The target is a cupin domain-containing protein of the (S)-ureidoglycine aminohydrolase type, from Flavobacteriales: MEVIKLSYPENDCYLKYIIQKQEKGIAVDCGSVVLKKGQKLDFKTLDSHEISYLISGKLKVFTKDGNEKIMNAGDLIYLNKDEIRKTETLEKSEILFFLFKED

The starting design is an 83-residue minibinder: MSKEEALSILDSVAQAAFNKAGPNNSEIIDAYEKVKSLIEMGDIELAKRRMRSFIKSAEKYPKDPWKTEMGKGFKELIKKLEQ

Modelled complex:
């Protein structure tokens, strides 16, 4: 059992990995993201399922098929493995994310 | 090899990938930060597993310049970590 204080990326990096575990055929990652108002993340594909929690701020999230969703503070998003999304930051945002997959 | 040497090589691998894709490619940043964090924590075996996973995924896109470049760099880093 580990208790770890949530921390955020510093300097010019927007992403920090905090926990990375791989045991019994399961890989789990946890980290944080800080995005400035107006910051955009290009379409990104991960080979993991994702759950992300918007701690603060406001995001617009786009899928490659043209769907868009607004995330407000307190919202969760679930992304299936291989889903491609792009992000536009409407307000300075702090995100806690979880990635998981079977090996 | 030392942690500092491994991180220096990793920085070079990421820079070569950025040179192919542009300086703010979010997929390069993700791959880099994931491996960097593990090397900094001293979990070299998991760092190698993550790099091998990337290499396997990159083989699906053999004509993608930055994925190919990063995969080559990860292969070289794994070799050096295993010496």
């Amino acid at each position: 059992m580990e208790v770890i204080k949530l921390s955020y990326p510093e300097n010019d990096c927007y992403l920090k990995y905090i926990i990375q575990k791989q045991e019994k055929g399961i890989a789990v990652d946890c980290g944080s993201v800080v995005l400035k108002k107006g910051q955009k993340l290009d379409f990104k594909t991960l080979d993991s399922h994702e759950i992300s929690y918007l701690i603060s701020g406001k995001l617009k999230v786009f899928t490659k098929d043209g769907n868009e969703k607004i995330m407000n503070a307190g919202d969760l998003i679930y992304l299936n493995k291989d889903e491609i999304r792009k992000t536009e930051t409407l307000e300075k945002s702090e995100i806690l994310f979880f990635l998981f997959k079977e090996d | 090899m030392s942690k500092e040497e491994a991180l220096s090589i990793l920085d070079s691998v990421a820079q070569a990938a950025f040179n192919k894709a542009g300086p703010n490619n979010s997929e390069i940043i993700d791959a880099y930060e994931k491996v960097k964090s593990l090397i900094e924590m001293g979990d070299i075996e998991l760092a190698k597993r993550r790099m091998r996973s990337f290499i396997k995924s990159a083989e699906k896109y053999p004509k993608d310049p930055w994925k190919t470049e990063m995969g080559k760099g990860f292969k070289e880093l794994i070799k050096k970590l295993e010496q």

The site consists of beta strands and neighbouring loops. The binder's second helix lies against target C13, Y14, L15, Y17 and Q20, while its third reaches target Q20, Q22 and D29. All structures and outcomes here are model predictions, untested by experiment. Every mutation is in the binder, and each mutant is compared with the baseline, the best design so far.

Problem: Is the E27L/K34R mutant predicted to bind better or worse than the starting design?

Solution: Better, and it becomes the baseline. On helix 2, R34 keeps lysine's contacts with target Y17 and Q20, and adds a hydrogen bond to Y17 and a salt bridge to target D29. Position 27 loses its faint contact with target K44 and T45. Arginine's broad, bond-donating tip probably explains the gain, though the mutations come together.

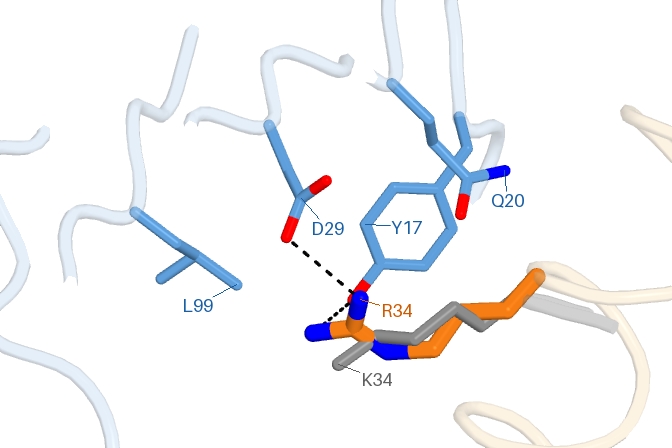
K34R beside target Y17, Q20 and D29, with the old side chain gray, the new one orange and target residues blue. Only one of the repeated predictions is pictured each time, with dashes for its possible hydrogen bonds; some don't hold up in repeat predictions, and the text doesn't count them.

Problem: Should I29K/R34Y be considered a downgrade from the baseline?

Solution: Yes, a large predicted downgrade. Binder I29 normally rests against target Y14 and L15, and R34 pairs with target D29. The mutant cannot be placed reliably, so we can only suspect that charging a hydrophobic contact and removing a salt bridge do the damage.

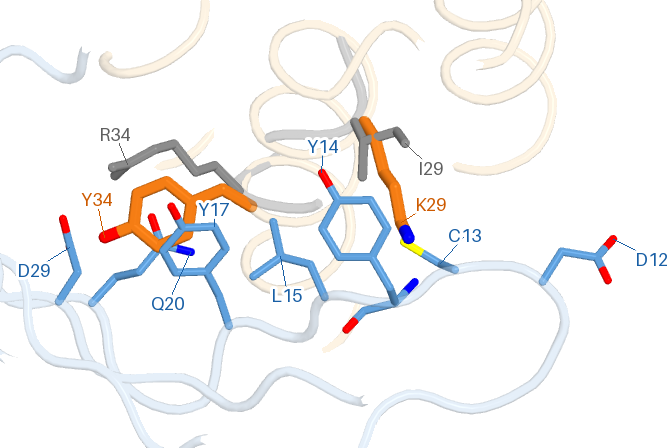
R34Y and I29K laid onto the earlier pose, near target Y14, L15, Y17 and D29.

Problem: Is the binder improved by R34F/L38N?

Solution: It appears not; predicted binding worsens sharply. Phenylalanine cannot reproduce arginine's polar bonds to target Y17 and D29, and asparagine replaces a leucine lying against target Q20. Either could matter, but there is no trustworthy complex to inspect.

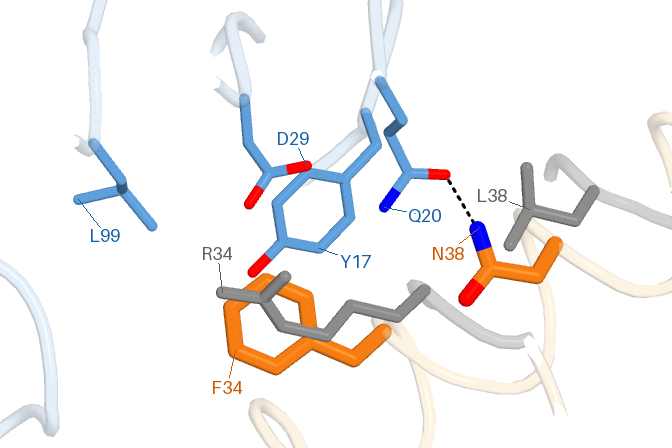
R34F and L38N with target Y17, Q20 and D29.

Problem: Is L27F a favourable change for binding?

Solution: It is predicted to be neutral, so L27 stays. The leucine has no lasting target contact, whereas the ring leans on target K44. An extra contact need not make a better design.

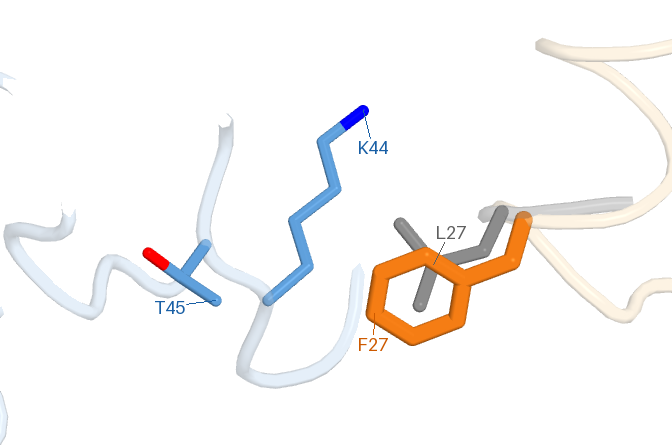
L27F beside target K44 and T45.

Problem: Is I29P/S37D tolerated without loss of affinity?

Solution: No, predicted affinity falls steeply. In the baseline, I29 touches target Y14 and L15, and S37 hydrogen-bonds to the backbone of target Y17. The mutant finds no convincing binding position. Proline may disrupt helix 2, though its effect is not separated from the aspartate's.

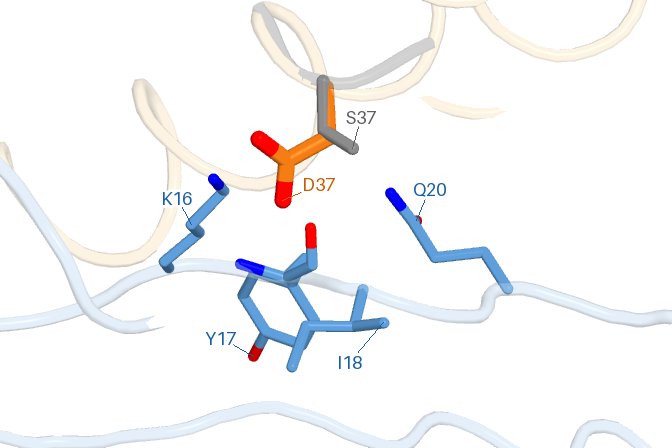
S37D superimposed on the earlier pose, near target Y17, I18 and Q20.

Problem: Would D30E/S37D bind better or worse than the baseline?

Solution: Worse, in the prediction. Binder D30 nestles against target L15 and Y17 and hydrogen-bonds to the latter. The longer glutamate leaves Y17 to bond with target Y14 and K44. Binder D37 keeps serine's backbone bond but stops packing against Y17, so a looser hold on this tyrosine may outweigh the new bonds.

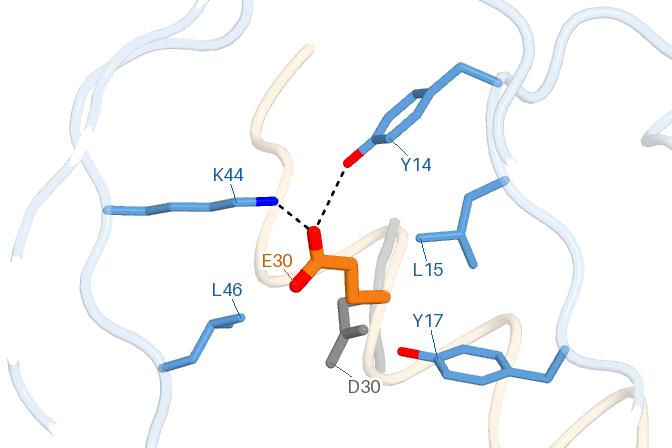
D30E among target Y14, L15, Y17 and K44.

Problem: Does S26V/E33M/M41R count as a downgrade?

Solution: No, it is a predicted upgrade, and all three helix 2 mutations carry forward. V26 settles against target Y14, which serine only grazes. M33 contacts target C13 and Y17, where glutamate meets C13 and L15. R41, like the methionine, makes only slight contact. Meanwhile, binder S37 switches its hydrogen bond from target Y17 to Q20, and helix 3 picks up target K21. Greasier side chains plausibly suit this aromatic patch, but no single mutation can take the credit.

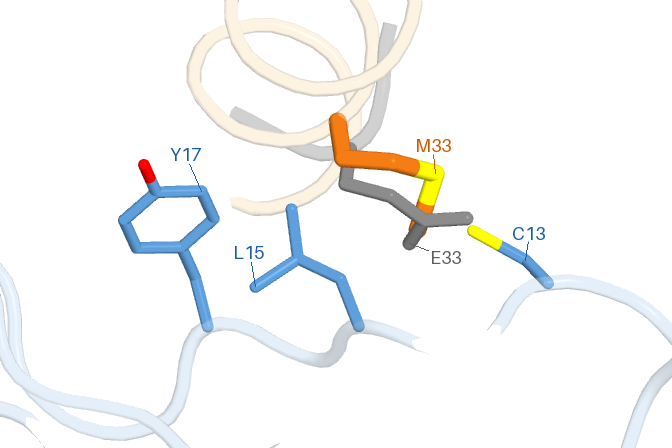
E33M with target C13, L15 and Y17.

Problem: Does L46D improve the binder?

Solution: It appears not; modelled binding is far weaker. On helix 3, binder L46 lies across target Q20, K21 and Q22, and aspartate holds none of them. Binder R49, R50 and S53 also lose contacts, suggesting that the leucine helps seat the whole helix.

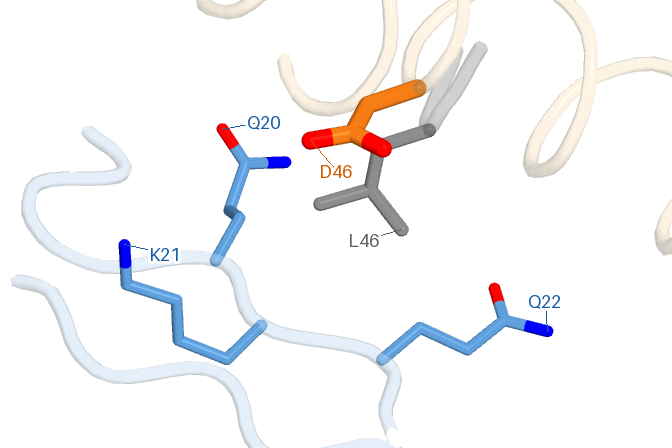
L46D opposite target Q20, K21 and Q22.

Problem: Could S37I/R50N be a favourable change?

Solution: No, it is predicted to be strongly unfavourable. Isoleucine lacks the hydroxyl that serine can offer target Q20. Binder R50 bonds to target K21 and Q22 and pairs with D29, a network that short, neutral asparagine is unlikely to maintain. Without a dependable mutant complex, both explanations remain inferences.

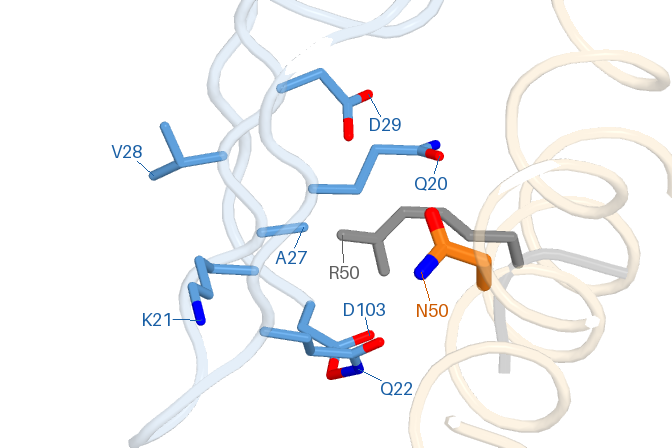
R50N near target K21, Q22 and D29.

Problem: Can the binder take R41H/L46D without losing affinity?

Solution: No, predicted affinity is lost. H41 gives up arginine's light touch on target I18 and Q20, and D46 again lets go of target Q20 through Q22. The contacts do not clearly explain why this pair suffers less than L46D alone.

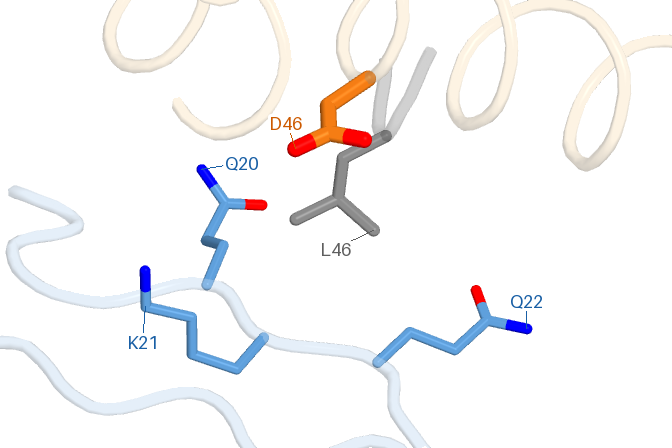
L46D with target Q20, K21 and Q22.

Problem: Would V26A/R41L bind better or worse than the baseline?

Solution: Worse, as computed. Alanine only brushes target Y14, where valine sits snugly, and L41 loses arginine's marginal contact with target I18 and Q20. Reduced contact at both ends of this stretch of helix 2 may be responsible, although neighbouring contacts shift too.

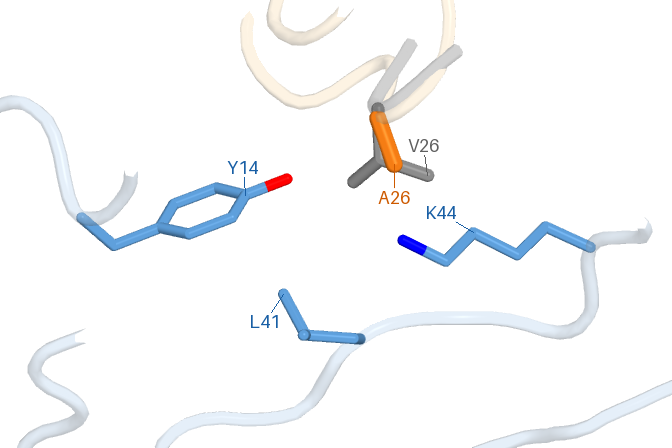
V26A beside target Y14, L41 and K44.

Problem: Should we regard L27E/R34V as a downgrade?

Solution: No, it is a predicted upgrade and the new baseline. The restored E27 lies against target K44 as leucine does, but also hydrogen-bonds to the side chain and backbone of target T45. Binder D30 and R49 gain salt bridges to target K44 and D103, respectively. V34 still touches target Y17 but forfeits arginine's bonds to Y17 and D29. The polar gains seem to outweigh that loss.

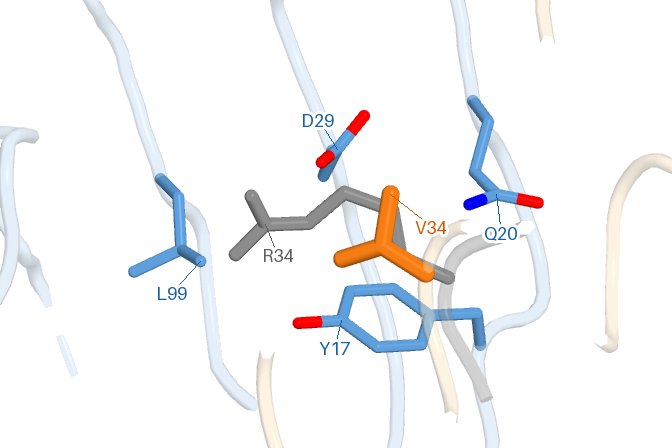
R34V with target Y17, Q20 and D29.

Problem: Is the binder improved by V26H/L38N/S53W?

Solution: It appears not; predicted binding drops a long way. H26 trades valine's contact with target K44 for Y14 and D42. W53 replaces a hydrogen bond to target K101 with broad packing around it, while N38 largely withdraws from target Q20. Lost leucine packing, added bulk or both could be to blame.

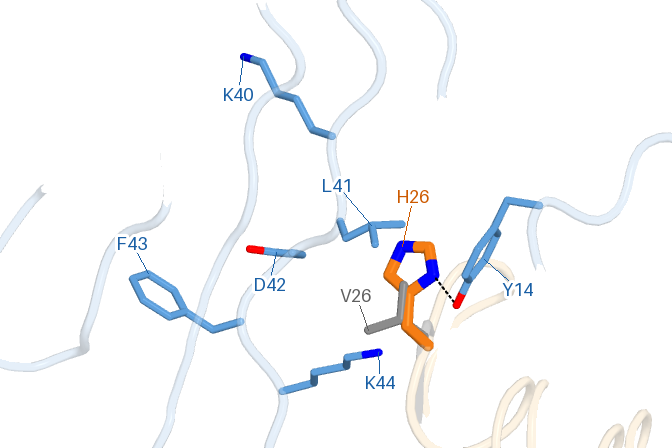
V26H among target Y14, L41, D42 and K44.

Problem: Would you call L38A/L46F favourable for binding?

Solution: No, the prediction is very unfavourable. Alanine scarcely reaches target Q20, leucine's partner. F46 keeps contact with target Q20 and Q22 and adds K21, yet binder R50 loses its hydrogen bonds to K21 and Q22, and binder R49 its salt bridge to target D103. The larger ring may unsettle helix 3.

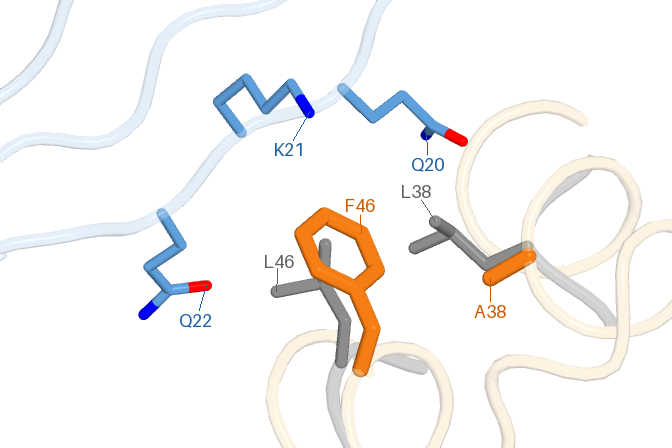
L46F and L38A facing target Q20, K21 and Q22.

Problem: Is E27F/S37T/R41G tolerated without loss of affinity?

Solution: No, much of the predicted affinity goes. In this baseline, E27 bonds to target T45, S37 to target Q20, and R41 to Q20 and the backbone of target Y17. The mutations alter all these hydrogen-bonding groups, and glycine may weaken the helix, but the mutant's placement is too uncertain to assign a cause.

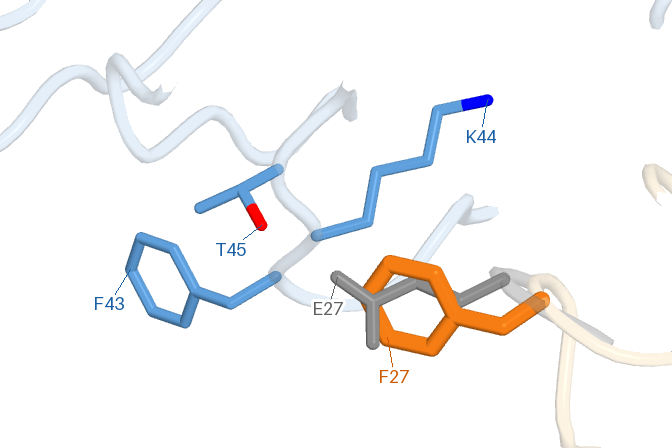
E27F beside target F43, K44 and T45.

Problem: Would E27D/L46F bind better or worse than the baseline?

Solution: Far worse, according to the model. D27 keeps glutamate's charge and its contact with target K44, but seems too short to bond with T45. F46 again adds target K21 while binder R49 and R50 lose the same bonds as before. That repetition casts suspicion on the ring without isolating it.

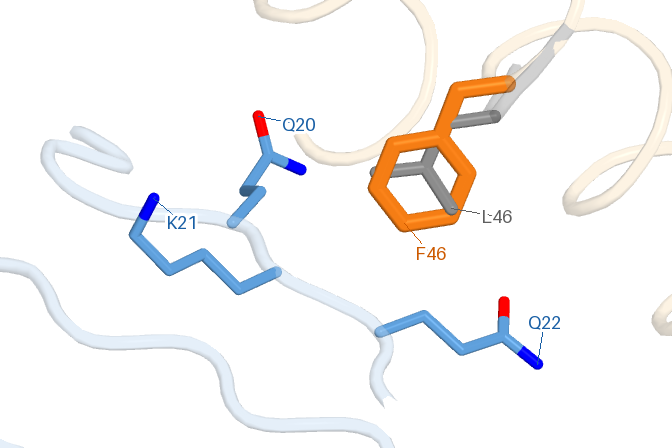
L46F opposite target Q20, K21 and Q22.

Problem: Is R49T a downgrade from the baseline?

Solution: No, it is essentially a lateral move in the prediction, and R49 stays. Threonine gives up the salt bridge to target D103 and most of the contact with target Q22, so these helix 3 interactions appear to contribute little.

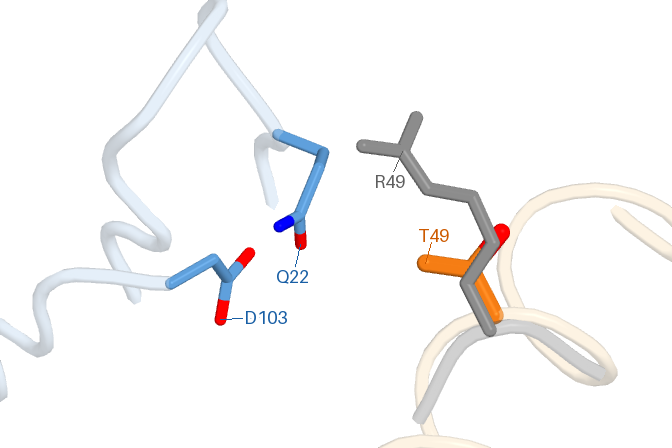
R49T with target Q22 and D103.

Problem: Does V34R improve the binder?

Solution: It appears so; predicted binding strengthens, and the mutation is kept. Arginine retains valine's contacts with target Y17 and Q20, adds a hydrogen bond to Y17 and reaches target D29, this time without a salt bridge. Binder S53 and S57 gain hydrogen bonds to target D103 and D47, respectively. Since arginine beats valine here, the earlier L27E/R34V gain most likely comes from the glutamate.

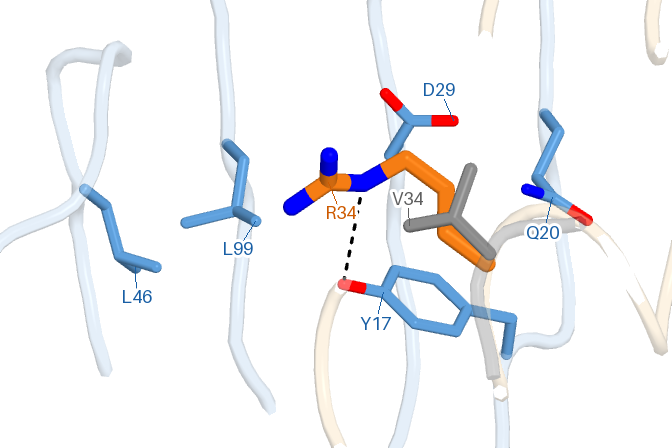
V34R beside target Y17, Q20 and D29.

This mutant is the best design overall, and is predicted to bind far better than the start. Its net mutations are S26V, E33M, K34R and M41R: MSKEEALSILDSVAQAAFNKAGPNNVEIIDAYMRVKSLIERGDIELAKRRMRSFIKSAEKYPKDPWKTEMGKGFKELIKKLEQ

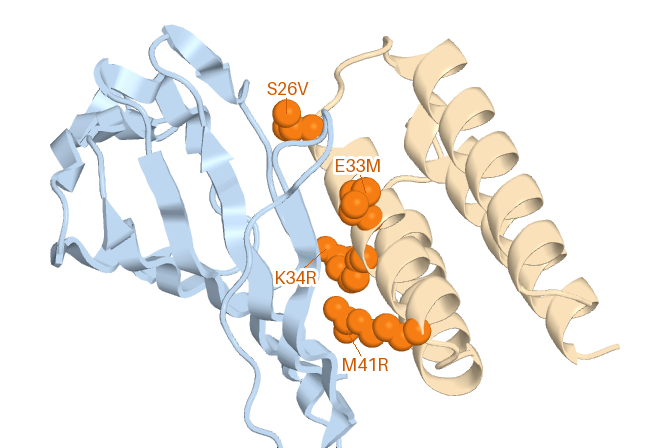
The final complex, with the target pale blue, the binder pale orange and the side chains that differ from the start as orange spheres.

On helix 2, the predictions favour hydrophobic packing interspersed with well-placed polar groups. Binder I29 and M33 cover target C13, Y14, L15 and Y17, while binder V26 meets target L41 and K44. Position 27 does best with glutamate, long enough to bond with target T45, and position 34 with arginine, spanning target Y17 and D29. Binder D30, S37, L38 and R41 complete the grip around target Y17 and Q20, though the evidence for these, as for positions 26, 29 and 33, comes only from combined mutations.

On helix 3, the predictions favour leucine at 46, against target Q20 and K21, and probably arginine at 50, paired with target D29. Position 49 is more forgiving. They argue against aspartate at 46 and, less directly, against aromatic rings at 34 or 46, charge or proline at 29, replacing serine at 37, and small or polar residues at 38.